Q: How can an antibody grip a mostly helical surface where alanines and greasy side chains lie among glutamates and glutamines?

A: It has to cover nonpolar patches while giving buried polar groups hydrogen-bond partners. Here that surface belongs to a class I/II-fold, pyridoxal phosphate-dependent aminotransferase from Pseudomonadota. All structures and binding outcomes are computed, not measured.

Q: The target sequence is: MIATRTTLSQQLTALGFEVLPSAANFIFVRHPAHDAASLAAELRAHSIIVRHFRQPRIEQYLRISIGSDAECAALVQVLTERVGA

The starting antibody Fv is: VH: EVKLVESGGGLGQPGGSLRLSCATSGFTFSRSQMNWARQPPGKALEWLGFIQSVGPVVTTEYSASVKGRFTISRDNSQGILYLQMNTLRAEDSATYYCARAKLLRLDYWGQGTSVTVSS VL: DVLMTQTPLSLPVSLGDQASISCRFSQSLLSSYGGSYREWYLQKSGQSPKLLIYKVSNRASGVPDRFSGSGSGTDFTLKISRVEAEDLGVYYCFQNLGSLRTFGGGTKLEIK

Co-folded model of the target and the binder:
């Protein structure tokens, strides 16, 4: 859990995400160059459900639950394809 | 066109080591999750593990059957995937396949390289 | 522990028959993110496996529409509506997420 959370946070940081500090079984992330609703829709198209908040001031954040290493790898692969160079 | 070619198979001894390679072309290797699987003669396929790179972050996962004995690594600049097999056992005798994962789907497989561990 | 059972082990058919292959689990497996990642692969004699179906029911590129996948929960099925000679070989179900990635034991589709 903690190792998986740390690895996922490092991977998302490498992709340009801002990852808020977390001690929970989830993390909050946003990407300055990519709209959160669009990212959530891309993940949903691949059967990966994350929480997107629609309130002002936090609408560019996603809440990502910490899954298994394989599940986190799938999420990262989708995001790498979407935001990578 | 996507190509995967395994090599390095052959005869091994119990307790010994072998290193398999998978040469790749036709896709962006550094952005792809790579997997190893094997198939003992006349038996079912068995998934062995994956390796994924995201910038400097490298992650691996292994099946219980090989964890602690096998190591997956990659050379992103050359587009080569490796399987280091240590502490070989007779049950490791199999055809070994590398496979590319696209969104976890194993959509391209190599032709395989045969490993025989003498009993 | 989740047990995975693929049946039948051997499925003799005549060309043109419908074929049905089952993959069953002792309990339901869902991704933490809500997906069901069940796949089917075909391995023809002397060849590497090829992906046929992913996410239960989606056909991979180039796979004919006579192949269909279905299922939910603990039971998943691959159907071939009209078997052709090129469909002969060993079919594997594959659990791709959840606790472990695992192939089923295989089903050999062969001529009667």
């Amino acid at each position: 859990m903690i190792a998986t959370r740390t690895t996922l946070s490092q991977q998302l940081t490498a992709l340009g995400f801002e990852v808020l500090p977390s001690a929970a079984n989830f993390i909050f992330v946003r990407h300055p160059a990519h709209d959160a609703a669009s990212l959530a829709a891309e993940l949903r198209a691949h059967s990966i459900i994350v929480r997107h908040f629609r309130q002002p001031r936090i609408e560019q954040y996603l809440r990502i639950s910490i899954g298994s290493d394989a599940e986190c790898a799938a999420l990262v692969q989708v995001l790498t394809e979407r935001v990578g160079a | 066109e996507v190509k995967l070619v395994e090599s390095g198979g052959g005869l091994g001894q119990p307790g010994g080591s072998l290193r398999l390679s998978c040469a790749t072309s036709g896709f962006t290797f550094s952005r792809s999750q790579m997997n190893w699987a094997r198939q003992p003669p006349g038996k079912a396929l068995e998934w062995l593990g994956f390796i994924q790179s995201v910038g400097p972050v490298v992650t691996t996962e292994y099946s219980a059957s090989v964890k602690g004995r096998f190591t997956i690594s990659r050379d992103n600049s050359q587009g080569i995937l490796y399987l280091q097999m240590n502490t070989l056992r007779a049950e490791d005798s199999a055809t070994y396949y590398c496979a590319r994962a696209k969104l976890l789907r194993l959509d391209y497989w190599g032709q395989g390289t045969s490993v025989t561990v003498s009993s | 522990d989740v047990l995975m059972t693929q049946t039948p082990l051997s499925l003799p058919v005549s060309l043109g028959d419908q074929a049905s292959i089952s993959c069953r689990f002792s309990q339901s497996l869902l991704s933490s993110y809500g997906g069901s990642y069940r796949e089917w692969y075909l391995q023809k004699s002397g060849q590497s496996p090829k992906l046929l179906i992913y996410k239960v029911s989606n056909r991979a590129s180039g796979v004919p529409d006579r192949f269909s996948g279905s299922g939910s929960g603990t039971d998943f099925t691959l159907k071939i509506s009209r078997v052709e000679a090129e469909d002969l070989g060993v079919y594997y179900c594959f659990q791709n997420l959840g606790s472990l990635r695992t192939f089923g034991g295989g089903t050999k589709l062969e001529i009667k």

How are residues named?

A: Numbering is sequential along each chain. Binder residues carry VH or VL, and the rest are the target's. Each round is compared with the parent sequence, the best design so far.

Q: Round 1 is VH K102T, at a lysine that only grazes Q77. Does the predicted hold differ?

A: Not really, so the parent stays. Threonine also just grazes Q77, suggesting that neither side chain contributes much.

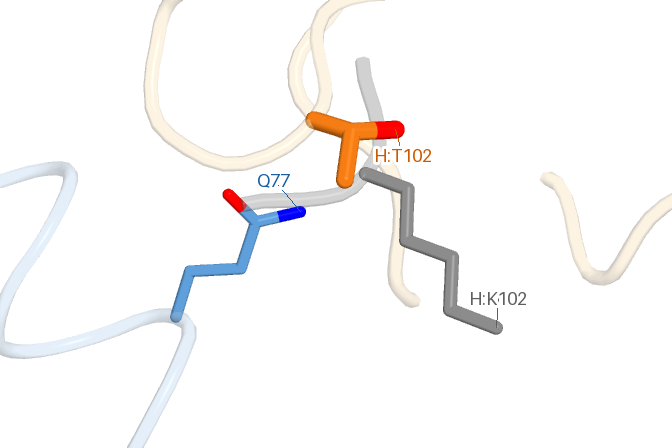
VH K102T near Q77, with the old side chain gray, the new one orange and target residues blue. Only one of the repeated predictions is pictured each time, with dashes for its possible hydrogen bonds; the text goes by what most predictions agree on, which may be fewer bonds.

Q: Round 2 pairs VH L104M with VL Y33L. The leucine touches A74, and its backbone bonds to Q77. The tyrosine lies against I48, I64, S65, E71 and L75, hydrogen-bonding to the I49 and S65 backbones. Any predicted penalty?

A: Yes, and both are dropped. Methionine touches I48 and A74, but VL L33 has no lasting contact, and VL S32 loses its bonds to E71. A loosened VL loop may be responsible, though neither change is isolated.

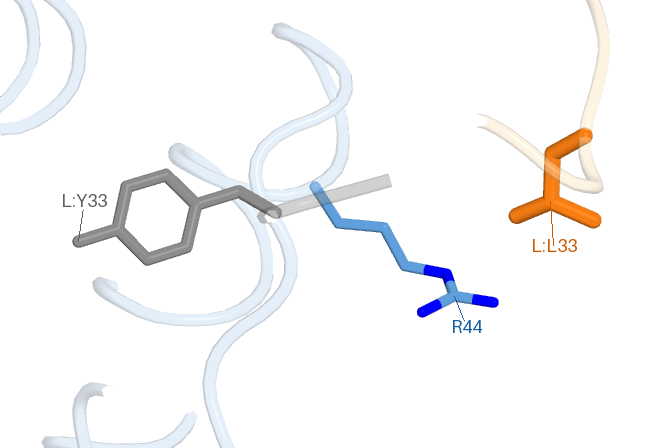
VL Y33L with R44, the old binder overlaid on the new pose.

Q: Round 3 changes that same tyrosine alone, with VL Y33F. Does it compromise predicted binding?

A: No, it matches the parent, which stays. Phenylalanine covers I48, E71 and L75 without the hydrogen bonds, so the hydroxyl seems dispensable here.

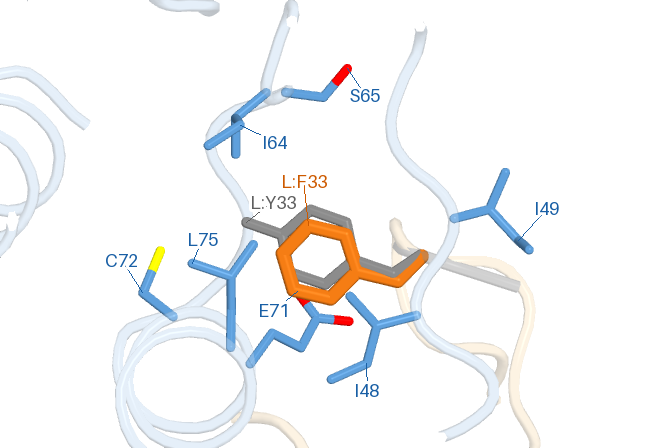
VL Y33F among I48, S65, E71 and L75.

Q: Round 4 combines VL Y33V, at that site again, with VH F50Y, whose phenylalanine rests on A73. Is the modelled grip tighter?

A: Seemingly not; it loosens, and the parent stays. VH Y50 slips off A73, and valine only brushes I49 and E71. Valine may be too short, but either change could be responsible.

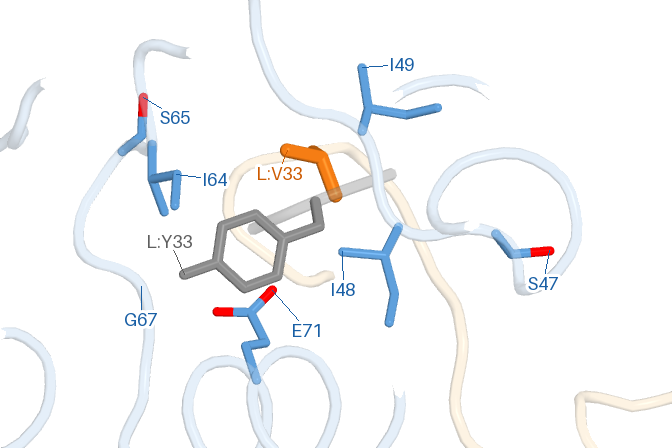
VL Y33V near I48, I49 and E71.

Q: Round 5 brings VH Q52I and VH L104F. The glutamine touches A73 and bonds to its backbone, while the leucine meets A74 and Q77. Is predicted affinity lost?

A: Yes, a great deal, so neither is kept. No reliable bound arrangement emerges. Isoleucine cannot make glutamine's hydrogen bond and phenylalanine may crowd the helix, but both explanations are guesses.

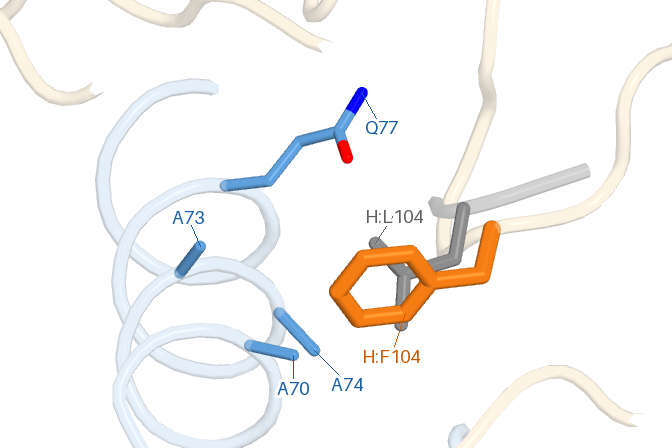
VH L104F beside A73, A74 and Q77.

Q: Round 6 is VL L30V with VL G35L. The leucine skims E71, and the glycine bonds to S47, backbone to backbone. What would you anticipate?

A: Essentially no change in predicted binding, so the parent stays. Valine makes no lasting contact, while the new leucine touches I48. That packing may offset lost hydrogen bonds, including those to S47.

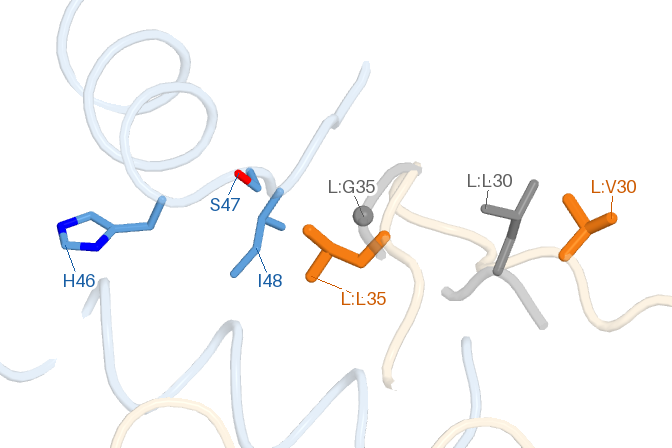
VL G35L and VL L30V, with H46, S47 and I48.

Q: Round 7, VL Y33W, enlarges the ring lying against I48, E71 and L75. Does the modelled binder hold on differently?

A: Not really, and the parent stays. Tryptophan covers those residues and I49, so there appears to be room for a larger ring but no reward.

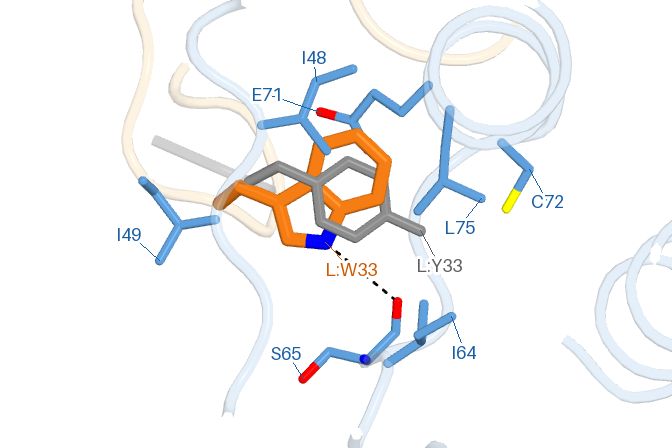
VL Y33W among I48, I49, E71 and L75.

Q: Round 8 is VH V54Y, where valine nestles against Q11 and L15. Any computed penalty?

A: Yes, a large one, and it is discarded. The complex has no dependable predicted arrangement. This is a lone change, and the likely reason is that tyrosine is too big for valine's space.

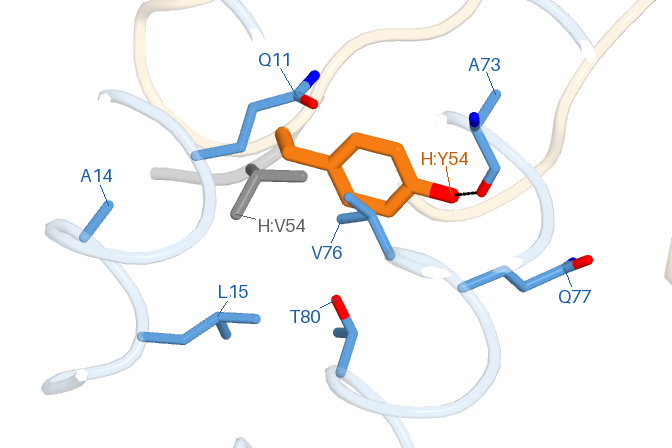
VH V54Y near Q11, A14 and L15.

Q: Round 9 joins VL S31N and VL Y33M, replacing a serine bonded to E71 and the tyrosine over I48 and L75. Is predicted binding compromised?

A: No, it matches the parent, which stays. Asparagine barely reaches E71, and methionine touches only I48. New VH contacts with Q77 and E81 may compensate.

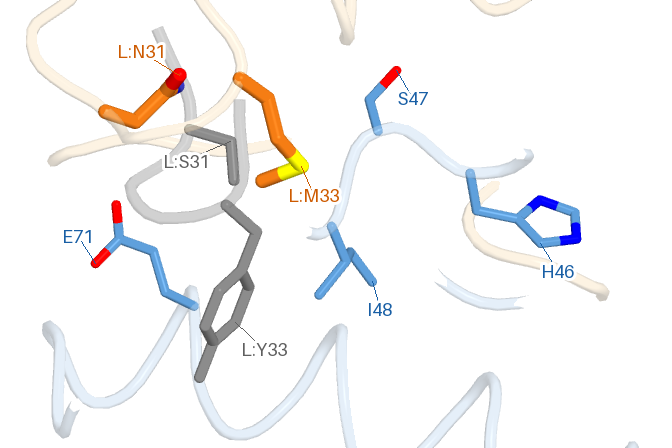
VL Y33M and VL S31N with I48 and E71, the old binder overlaid on the new pose.

Q: Round 10, VL Y33R, puts a charge in place of that ring and its bond to S65. Is the predicted grip tighter?

A: Seemingly not; it is similar, and the parent stays. Arginine bonds to the S65 backbone and touches G67, with no salt bridge to E71. Evidently a ring is not essential.

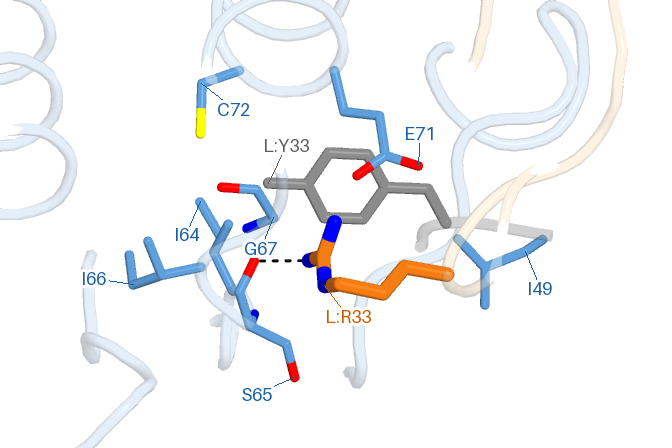
VL Y33R near S65, G67 and E71.

Q: Round 11 is VH S32H with VH A101N. The serine has no lasting contact, and the alanine's backbone bonds to Q77. Is predicted affinity lost?

A: No, it gains, and this becomes the parent. Histidine packs against E81, while asparagine only skims Q77 and E81. Q77 now bonds to the backbones of VH R31 and VH Q33 instead of VH A101 and VH L104, and the VH L103 backbone bonds to E81. This rearranged network may explain the gain, which belongs to the pair.

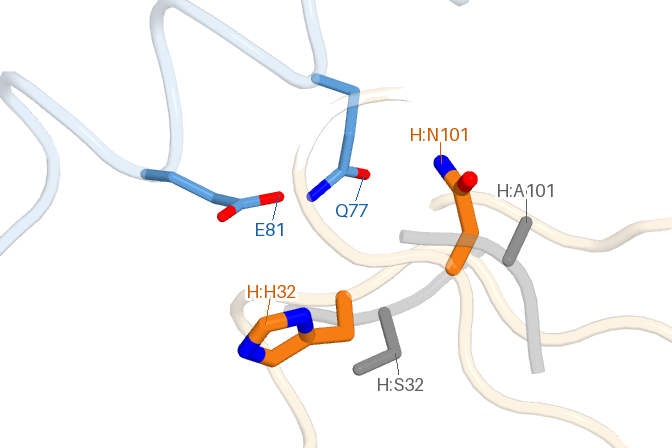
VH A101N and VH S32H beside Q77 and E81.

Q: Round 12 is VH L103A. The leucine now touches H46 and E81, with its backbone bonded to E81. What would you expect?

A: A predicted improvement, which is carried forward. Alanine keeps the H46 contact and the backbone bond, and VL K55 gains a bond to S47. Less bulk perhaps lets the loops settle better.

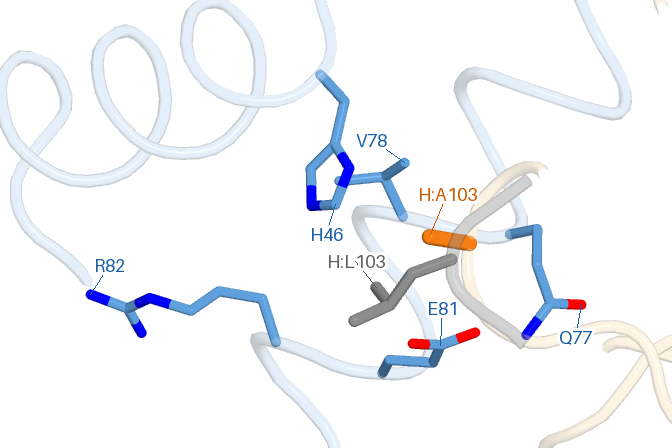
VH L103A near H46, V78 and E81.

Q: Round 13 pairs VH Q52W with VL S32Y. The glutamine bonds to the A73 backbone, and the serine grips E71 through both side chain and backbone. Does the predicted hold differ?

A: Yes, it weakens sharply, and both are dropped. Tryptophan covers A73, V76 and Q77, and tyrosine touches S65 and G67, but both side-chain hydrogen bonds vanish. VH R31 also loses contacts. Added packing apparently cannot repay those losses.

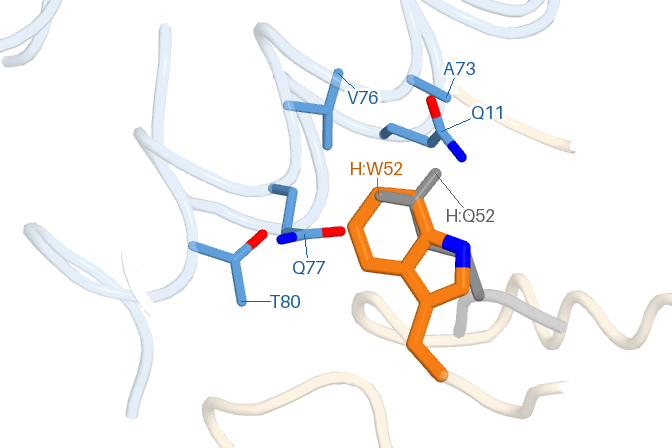
VH Q52W against A73, V76 and Q77.

Q: Round 14 is VL S32N with VL Y33F. The serine bonds to E71, and the tyrosine covers I48, E71 and L75 while bonding to the S65 backbone. Any predicted penalty?

A: Yes, so the parent stays. Asparagine keeps the E71 bonds, and phenylalanine keeps the packing but not the S65 bond. Phenylalanine alone is neutral on the earlier parent, which hints at asparagine, but the contacts offer no clear explanation.

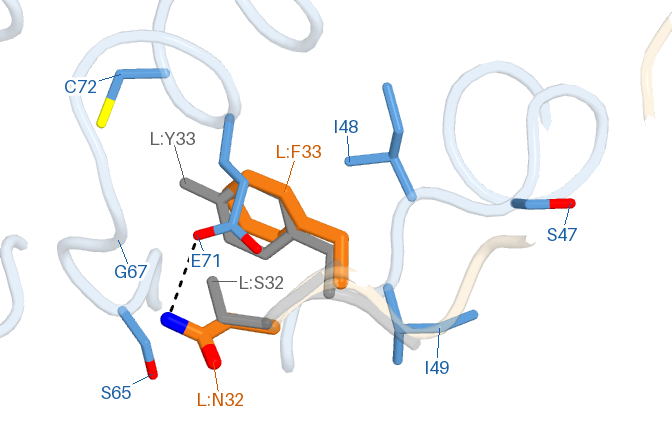
VL Y33F and VL S32N near I48, S65 and E71.

Q: Round 15 takes VH F50Y alone, at the ring resting on A73. Does it compromise modelled binding?

A: No, it matches the parent, which stays. Tyrosine still rests on A73. That points toward VL Y33V as the trouble in round 4, although the parent differs.

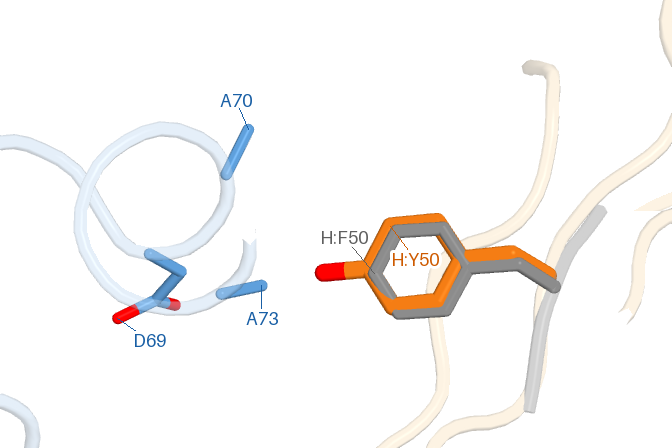
VH F50Y near D69, A70 and A73.

Q: Round 16 combines VH G55F and VH L104V. The glycine grazes A14, and the leucine spans I48 and A74. Is the predicted grip tighter?

A: Seemingly not; it loosens greatly, and neither is kept. Phenylalanine still only grazes A14, while valine keeps A74 but loses I48. Shorter reach or the loss of glycine's flexibility could be responsible.

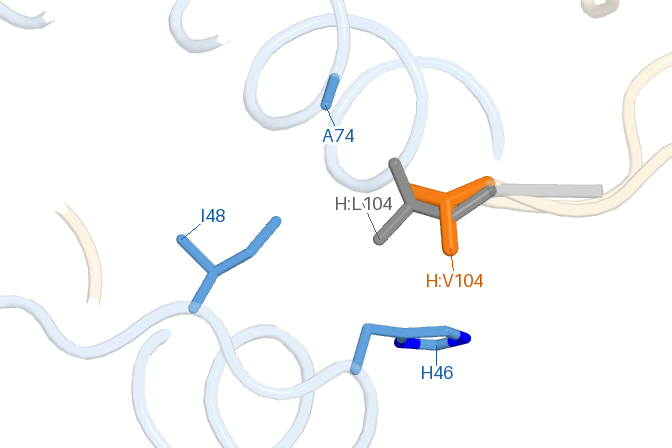
VH L104V near H46, I48 and A74.

Q: Which design is best overall?

A: The one from round 12, carrying VH S32H, VH A101N and VH L103A. It is predicted to bind far better than the start, with a confidently modelled interface.

Its sequence is: VH: EVKLVESGGGLGQPGGSLRLSCATSGFTFSRHQMNWARQPPGKALEWLGFIQSVGPVVTTEYSASVKGRFTISRDNSQGILYLQMNTLRAEDSATYYCARNKALRLDYWGQGTSVTVSS VL: DVLMTQTPLSLPVSLGDQASISCRFSQSLLSSYGGSYREWYLQKSGQSPKLLIYKVSNRASGVPDRFSGSGSGTDFTLKISRVEAEDLGVYYCFQNLGSLRTFGGGTKLEIK

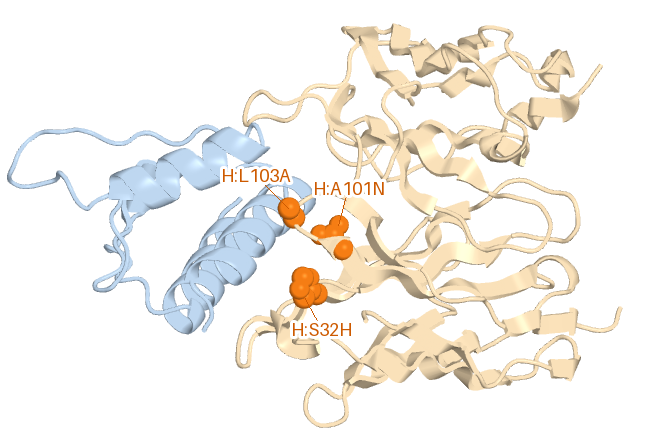
The final complex, target pale blue and binder pale orange, with changed side chains as orange spheres.

Q: So what does this target want from a binder?

A: The predictions favor backbone hydrogen bonds to Q77 and E81, with VH H32 and VH N101 together and a small alanine at VH 103. They favor keeping compact VH V54 against Q11 and L15, a ring at VH 50 over A73, and VH L104 across I48 and A74. VH Q52 and VL S32 supply polar links to A73 and E71, while VL Y37 and VL K55 bond to the backbone from A45 to S47. VL 33 tolerates rings or longer, flexible side chains, at least on the starting parent.

The clearest thing to avoid is a bulky ring at VH 54. Replacing VH Q52, VH L104 or VL S32 also looks risky, as does leucine or valine at VL 33, though those warnings all come from paired changes.